Target, the glycine cleavage system H protein of Rozella allomycis: MWMNRFYQLNDIRNMRTIGRYLSTMLYTREHEWLQMLENNEAKIGITSYAQKALGDVVYVEIYSGKTVKQKESIGAVESVKAASDIYSPADGTIIEVNEKVVESPKLINDSPENEGWLCKLKVDPNFDSKMLMNEADYAKYCKGAKE

Starting design, a 70-residue minibinder: SPWKNRNFPSDEAYYEHEMKRYNVIISNFFSEEEQERVYGEIEGMSRDEKLAYLDAAVDRFFAEARAAQQ

Folding the sequences together gives this model.
């Protein structure tokens, strides 16, 4: 198993991806983040960019137990300005909802990318991750979207 | 309510959803005095009357919050 390619990919990005995804977030163009955990689990939330655009969050609903494909709705967030659907970054099943956020939606504004996680997904390990961005690419996307 | 156009299996399911939603909003954002007033006012109202009253109360709160944010 110890080879110059950890699998057939073998470039520095793929090795970095395998090793770093345990602590690294991936992003959608719709401003969701995905943090891969152990055992094909992942946390999902919205980015700081999204919570700033939404303003004060007043209600959130996540469809506990739903099985979703990438880009399917997992719930919605309501702010004083608008309501927005939340779309899954990956294929999987929603196995846990962050009840702290459901009870106190302000947590999404205060800690969107940490304590304000929305749900946990049991990820289908074969989902297509090519639409997801790393942090650097997401930062470029957000800078270009403002332009 | 931004939720009224969502698919609910019945009027009862919509009512229960909206009451839960209003309770979350009111408990997190209304003062204790406003909470007591609102829940006192809706006591004895029909379901449709409660929804209309709470929707108006929350809309006023959001309008004030939006104005404060500019």
């Amino acid at each position: 198993m110890w080879m110059n390619r950890f699998y057939q990919l073998n470039d520095i990005r793929n090795m970095r991806t395998i090793g770093r995804y345990l602590s690294t977030m991936l992003y959608t163009r719709e401003h969701e983040w995905l943090q891969m955990l152990e055992n094909n689990e992942a946390k999902i939330g919205i980015t700081s960019y999204a919570q700033k655009a939404l303003g004060d969050v007043v209600y959130v609903e996540i469809y506990s137990g739903k099985t979703v494909k990438q880009k399917e709705s997992i719930g919605a967030v309501e702010s004083v300005k608008a309501a927005s659907d939340i779309y899954s970054p990956a294929d999987g099943t929603i196995i846990e909802v962050n009840e702290k956020v459901v009870e106190s939606p302000k947590l999404i504004n205060d800690s969107p990318e940490n304590e304000g996680w929305l749900c946990k997904l049991k990820v289908d390990p074969n989902f297509d991750s090519k639409m997801l961005m790393n942090e650097a690419d997401y930062a470029k996307y957000c800078k270009g979207a403002k332009e | 309510s931004p939720w009224k156009n969502r698919n609910f299996p019945s009027d009862e399911a919509y009512y229960e959803h909206e009451m839960k939603r209003y309770n979350v909003i009111i408990s997190n954002f209304f003062s204790e005095e406003e909470q007591e007033r609102v829940y006192g006012e809706i006591e004895g109202m029909s379901r449709d009357e409660k929804l209309a009253y709470l929707d108006a109360a929350v809309d006023r709160f959001f309008a004030e919050a939006r104005a404060a944010q500019q």

The site spans strands and neighbouring loops of the target, with a short helical stretch at one edge. Target residues Val58, Tyr59, Ala76, Val80, Ala83 and Pro105 offer surfaces to pack against, while Asp56, Glu61, Glu78 and Asp85 supply negative charge. The binder meets them with its N-terminal loop and its first and third helices.

Every verdict on binding here comes from a computed assessment of a modelled interface, so neither structures nor outcomes are measured. Each trial makes one or more swaps in the parent, meaning the best design so far, and is compared with it.

## Trial 1: W3F + E41R

Binder Trp3 lies against target Tyr59, Glu61 and Ala76 and hydrogen-bonds to Glu78, while binder Glu41, in helix 2, makes no lasting contact. What does W3F + E41R do?

Prediction: The variant is a much poorer predicted binder, with no reliable placement on the target. Phenylalanine lacks tryptophan's hydrogen-bonding NH, which may matter, but the swaps cannot be judged separately.

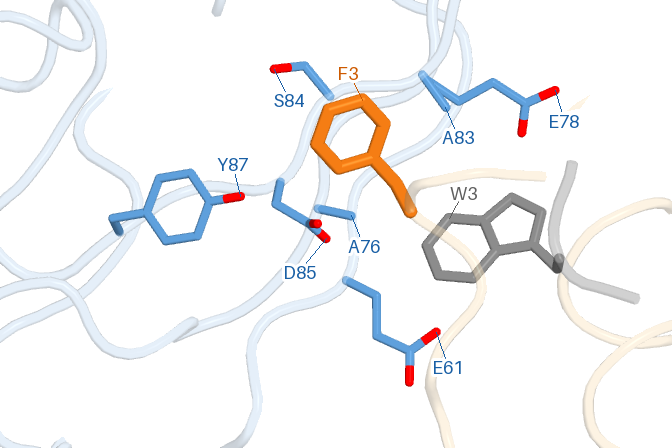
W3F overlaid on the parent's pose near target Glu61, Ala76 and Glu78, with the old side chain gray, the new one orange and target residues blue. Throughout, dashed lines are the polar contacts of just the one model drawn; the text counts only contacts that most of the models share.

## Trial 2: A65K

Ala65, in the binder's third helix, only grazes target Val80. How does the longer side chain of A65K fare?

Prediction: The swap is predicted to be very damaging, and the binder's position becomes uncertain. A long, charged lysine probably fits badly beside the nonpolar valine.

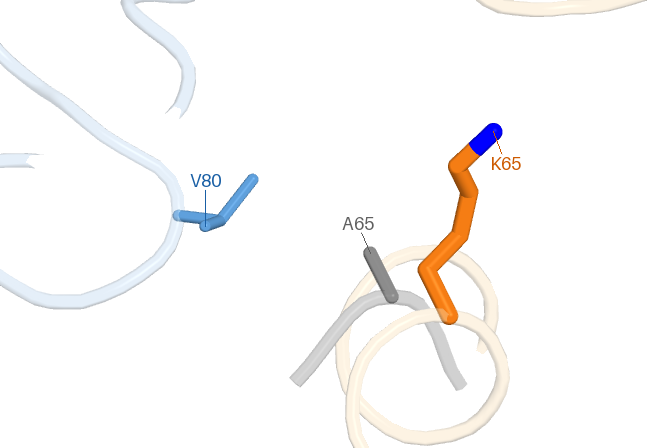
A65K overlaid on the parent's pose, beside target Val80.

## Trial 3: R21P

Binder Arg21, in helix 1, rests on target Tyr59 and forms a salt bridge with target Glu78. What follows from R21P?

Prediction: A far poorer predicted binder results, without a convincing bound arrangement. Proline cannot pair with an acid and tends to disrupt helices, and either could contribute.

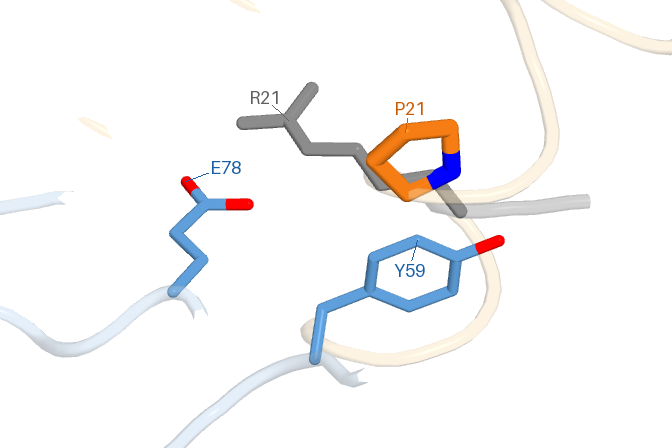
R21P overlaid on the parent's pose, with target Tyr59 and Glu78.

## Trial 4: F29Y

Phe29, in the binder's first helix, sits against target Val58. What happens when F29Y adds a hydroxyl to the ring?

Prediction: This small addition is predicted to be severely damaging. No dependable complex emerges, perhaps because the hydroxyl would be buried at a nonpolar contact without a partner.

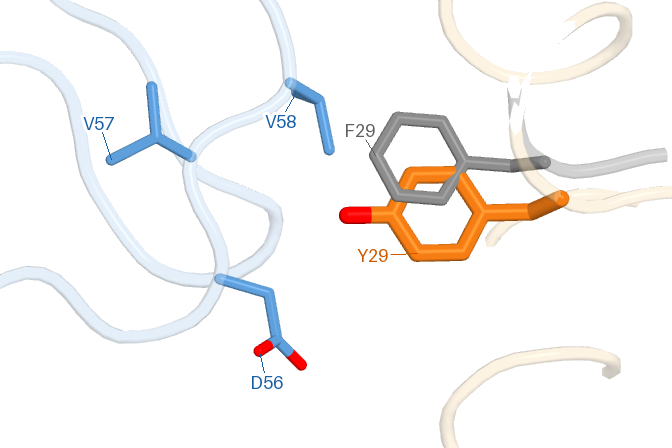
F29Y beside target Asp56, Val57 and Val58.

## Trial 5: W3D

What if W3D puts an acid in place of binder Trp3, the loop residue touching target Tyr59, Glu61, Ala76 and Glu78?

Prediction: This is a much poorer predicted binder. Asp3 holds no stable contact, binder Pro2 leaves target Glu78 and Ala83, and binder Arg6 loses its salt bridge to target Asp85. Removing the ring and bringing negative charge to an acidic surface probably dislodges the loop.

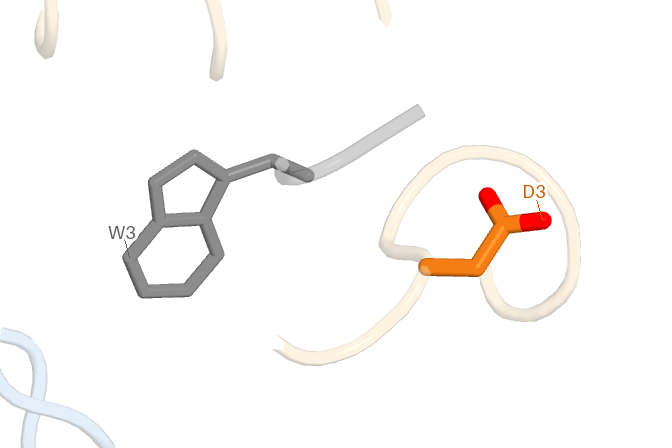
W3D with the parent overlaid on the new pose and no target residue near enough to draw.

## Trial 6: W3A

W3A removes the same binder ring from target Tyr59, Glu61, Ala76 and Glu78 without adding charge. How does it compare with the parent?

Prediction: It is predicted to be damaging. Ala3 has no steady hold on the target. Binder Arg6 moves from target Asp85 to Glu61 and Tyr63, and binder His17 settles against target Glu61, but these contacts apparently cannot make up for the missing ring.

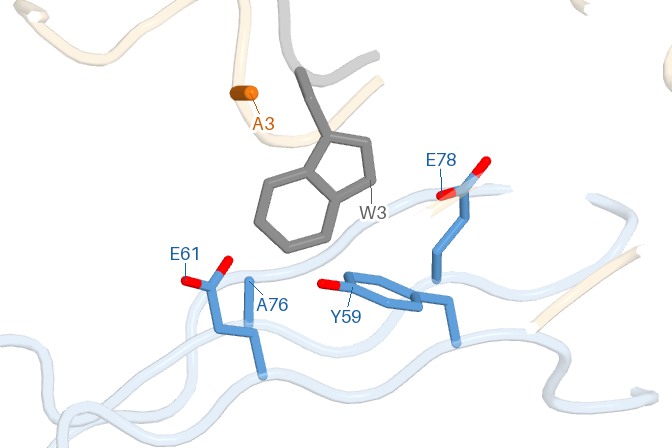
W3A with target Tyr59, Glu61, Ala76 and Glu78.

## Trial 7: F62D

Binder Phe62, in helix 3, covers target Val58 and Val80. What is the effect of F62D?

Prediction: Heavy damage is predicted, and the binder cannot be placed with confidence. The likely cause is that a short, charged aspartate is ill suited to covering hydrophobic valines.

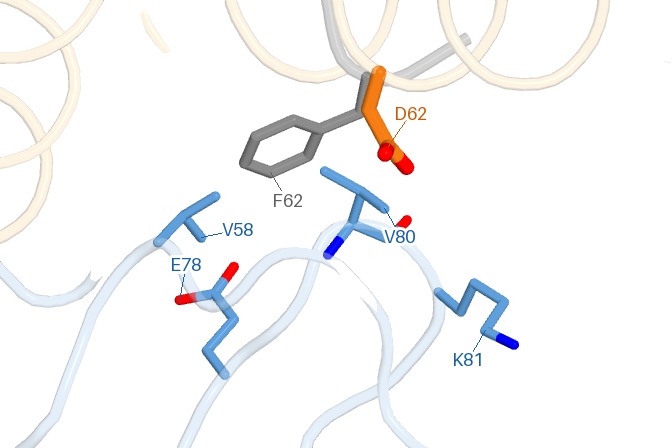
F62D overlaid on the parent's pose, near target Val58 and Val80.

## Trial 8: P2Y + F62I

Pro2, in the binder's loop, touches target Glu78 and Ala83, and binder Phe62 touches target Val58 and Val80. What comes of P2Y + F62I?

Prediction: The variant is a far better predicted binder and becomes the parent. Tyr2 lies against target Ala76 and Ala83 and hydrogen-bonds to Asp85, while Ile62 keeps the contact with target Val80. Binder Arg6 trades target Asp85 for a salt bridge with Glu61 and packing against Tyr63, and binder Trp3 gives up target Ala76.

Tyrosine may anchor the loop by covering the small alanines while reaching an acid, and isoleucine keeps its position hydrophobic. Neither swap is tested alone, so the credit belongs to the pair.

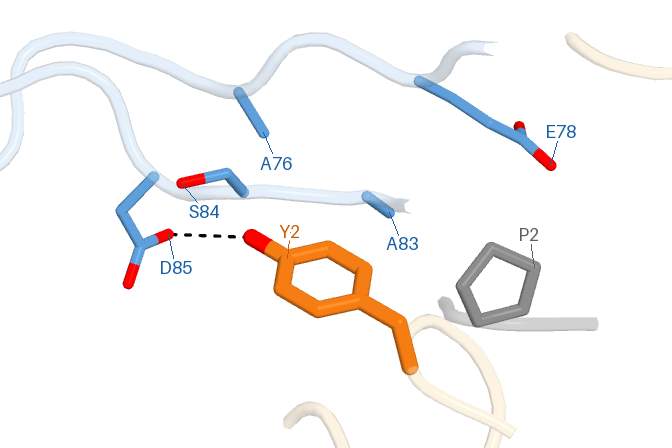
P2Y with target Ala76, Glu78, Ala83 and Asp85.

## Trial 9: R21F + I25V

In helix 1, binder Arg21 engages target Tyr59 and Glu78, and binder Ile25 lies by target Val58. How does R21F + I25V turn out?

Prediction: The pair is predicted to be highly damaging, leaving no trustworthy pose. Phenylalanine cannot form the salt bridge and valine has less reach than isoleucine, so either may be responsible.

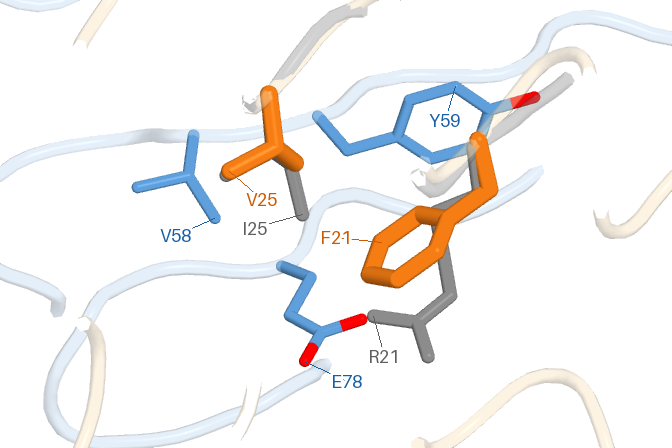
R21F + I25V with target Val58, Tyr59 and Glu78.

## Trial 10: Y22F

Binder Tyr22, in helix 1, has no persistent contact with the target. What does removing its hydroxyl through Y22F do?

Prediction: The swap is predicted to be advantageous and is carried forward in the new parent. Phe22 makes no steady target contact either, so the contacts do not explain the gain. An effect on the binder's own packing is one possibility.

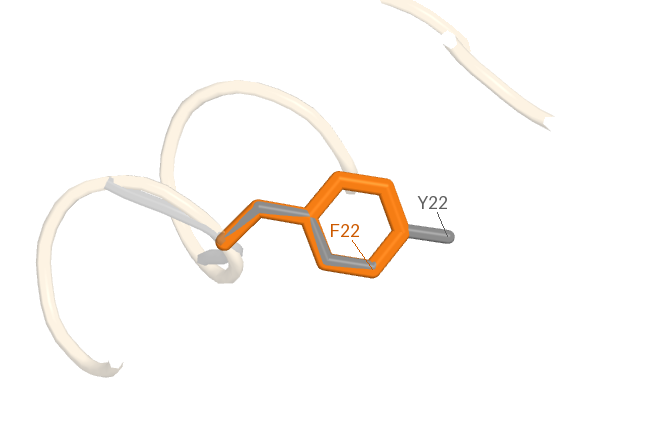
Y22F, with no target residue near enough to draw.

## Trial 11: R6L + R21K

Binder Arg6 now pairs with target Glu61 and hydrogen-bonds to Tyr63, while binder Arg21 still meets target Tyr59 and Glu78. What about R6L + R21K?

Prediction: This makes a much poorer predicted binder, whose placement is unresolved. Leucine drops a charge, and lysine keeps one but lacks arginine's reach and flat end group. This trial alone cannot say which matters more.

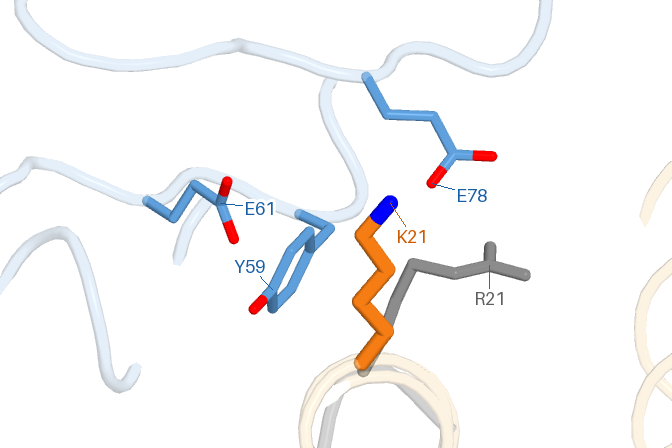
R21K overlaid on the parent's pose, with target Tyr59, Glu61 and Glu78.

## Trial 12: R6V

What happens when R6V alone replaces the binder arginine that reaches target Glu61 and Tyr63?

Prediction: The swap is predicted to be tolerated, faring about as well as the parent, which is kept. Val6 makes no lasting target contact, and binder Arg66 slips off target Val80. The contacts of Arg6 thus seem dispensable, which casts suspicion on R21K in the previous trial, although valine is not leucine.

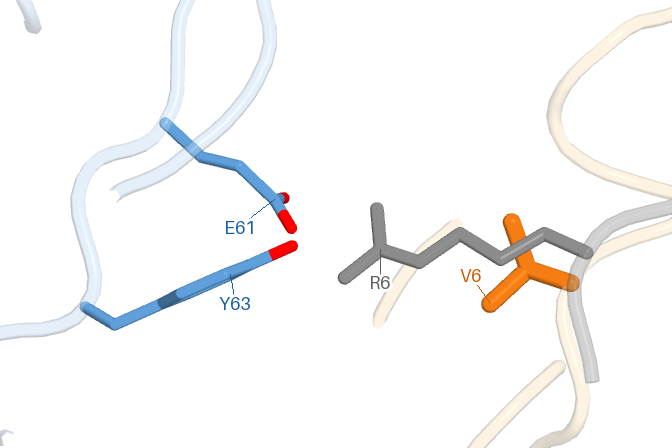
R6V with target Glu61 and Tyr63.

## Trial 13: W3Y + N28W

Binder Trp3 lies against target Tyr59, Glu61 and Glu78, hydrogen-bonding to the last. Binder Asn28, in helix 1, hydrogen-bonds to the backbone of target Glu103. Where does W3Y + N28W lead?

Prediction: Together the swaps are predicted to be very damaging, and no credible pose is found. Tyrosine may not reproduce the geometry of Trp3, and a bulky Trp28 may crowd the target backbone. Their shares of the loss are unknown.

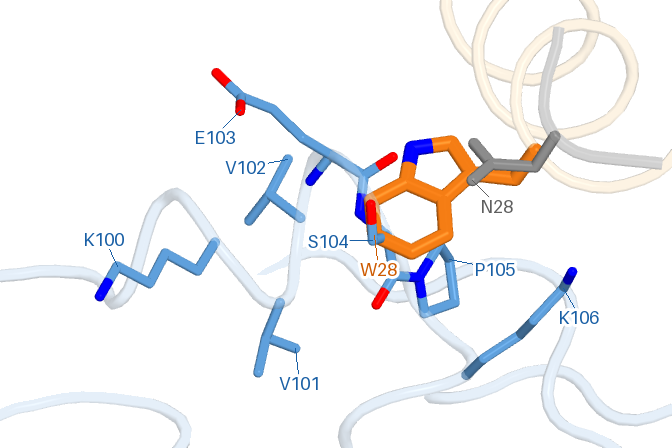
N28W overlaid on the parent's pose, near target Val102, Glu103, Ser104 and Pro105.

## Trial 14: R21H

How does histidine serve when R21H replaces the binder arginine that spans target Tyr59 and Glu78?

Prediction: The result is a far poorer predicted binder with no well-defined position. Histidine is shorter and mostly uncharged at neutral pH, so it probably cannot sustain the salt bridge.

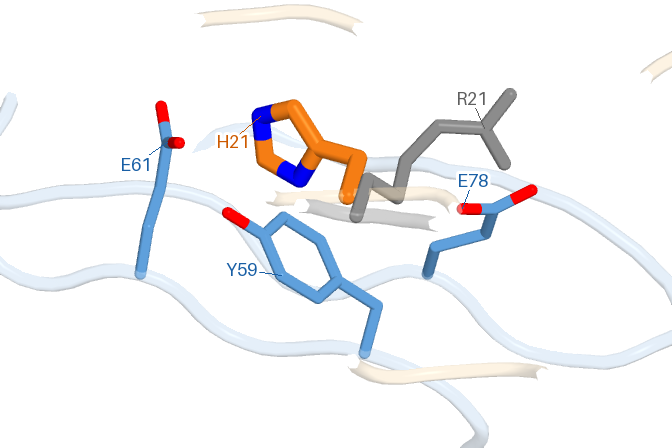
R21H overlaid on the parent's pose, with target Tyr59, Glu61 and Glu78.

## Trial 15: W3M + Q69R

Binder Trp3 contacts target Tyr59, Glu61 and Glu78, and binder Gln69, in helix 3, hydrogen-bonds to target Asp56. What does W3M + Q69R bring?

Prediction: The combination is predicted to be strongly damaging. Met3 touches only target Tyr59, Arg69 sits near the like charge of target Lys81, and binder Arg6 loses its hydrogen bond to target Tyr63. Lost contacts and charge repulsion could both contribute.

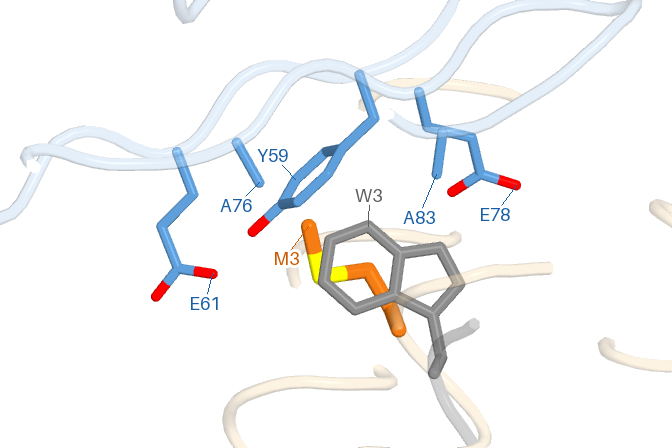
W3M with target Tyr59, Glu61, Ala76 and Glu78.

## Trial 16: H17Y + V24M

In helix 1, binder His17 hydrogen-bonds to target Glu61, and binder Val24 nestles against target Tyr59 and Pro105. How do the larger side chains of H17Y + V24M fare?

Prediction: They give a much poorer predicted binder. Tyr17 keeps the hydrogen bond and also leans on target Glu61, but Met24 retains only target Tyr59, and binder Ala65 loses contact with target Val80. Methionine may fit less snugly than compact valine, though neither swap is isolated.

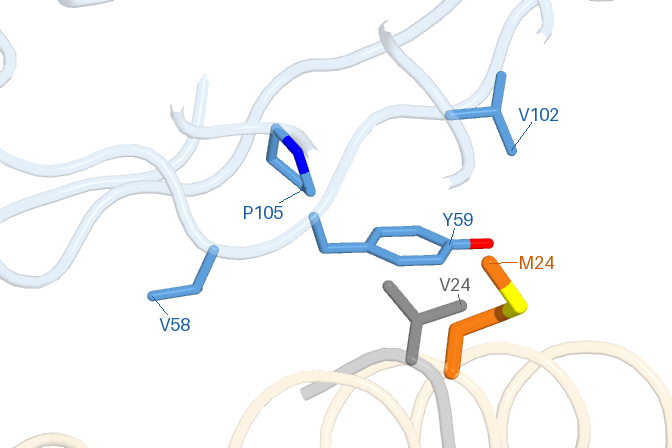
V24M with target Val58, Tyr59, Val102 and Pro105.

## Trial 17: R21L

R21L puts a purely nonpolar side chain where binder Arg21 meets target Tyr59 and Glu78. What is the result?

Prediction: Leucine here is predicted to be severely damaging, and the bound arrangement is uncertain. As with the other replacements at this position, it plausibly lacks arginine's combination of length, charge and a flat hydrogen-bonding tip.

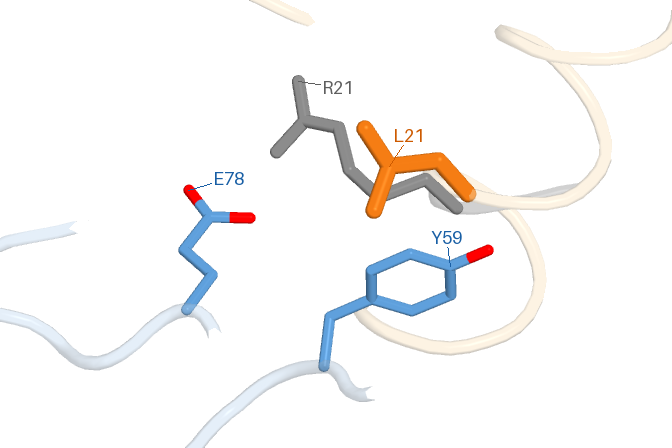
R21L overlaid on the parent's pose, with target Tyr59 and Glu78.

## Trial 18: Y2H + R66M

Binder Tyr2 covers target Ala76 and Ala83 and hydrogen-bonds to Asp85, while binder Arg66, in helix 3, rests on target Val80. What does Y2H + R66M do?

Prediction: The variant is a poorer predicted binder. His2 keeps only target Ala83, and Met66 merely brushes target Val80. Each position loses contact, so either could account for the decline.

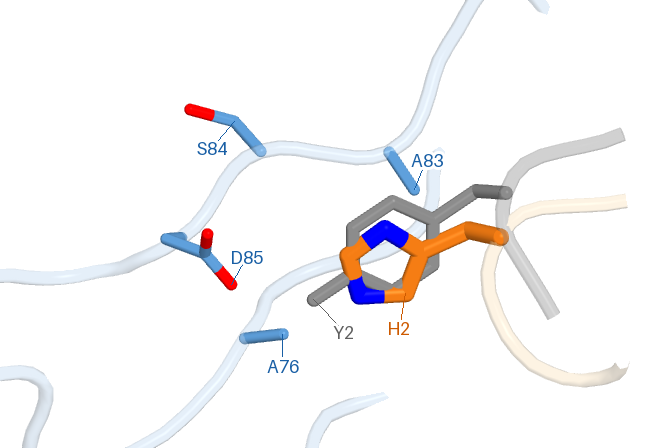
Y2H with target Ala76, Ala83, Ser84 and Asp85.

## The resulting design

The best design overall comes from trial 10 and carries P2Y + Y22F + F62I. It is a far better predicted binder than the start, with a confidently modelled interface.

Its sequence: SYWKNRNFPSDEAYYEHEMKRFNVIISNFFSEEEQERVYGEIEGMSRDEKLAYLDAAVDRFIAEARAAQQ

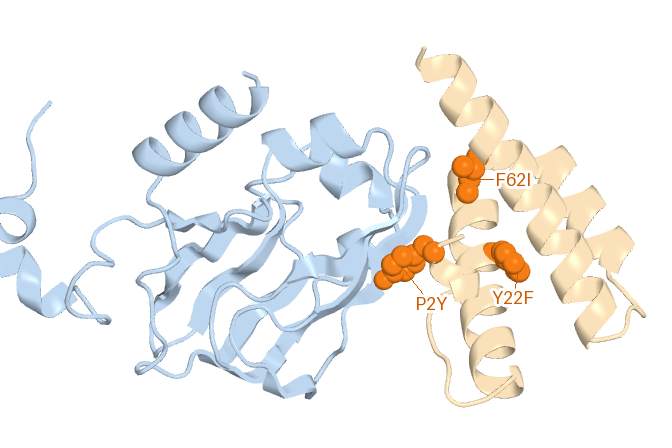
The whole final complex, with the target pale blue, the binder pale orange and the side chains changed by P2Y + Y22F + F62I as orange spheres.

## What does this target want from a binder?

The predictions favor tryptophan at binder position 3 and arginine at 21, each combining packing against target Tyr59 with a polar link to target Glu78. Every variant that replaces either is a poorer predicted binder. They also favor tyrosine at binder position 2, reaching target Asp85, together with isoleucine at 62, and phenylalanine at 22 for reasons the contacts leave open.

Over target Val58 and Val80, the predictions favor nonpolar surfaces such as those of binder Phe29, Ile62 and the small Ala65. Binder His17, Val24, Ile25, Asn28, Arg66 and Gln69 complete the modelled interface and seem worth keeping, though they change only in paired swaps. Binder Arg6 appears more negotiable, since valine is tolerated there.

The changes to avoid, by these predictions, are a smaller side chain at binder position 3, the loss of arginine at 21, an acid at 3 or 62, a ring hydroxyl at 29 and a lysine at 65.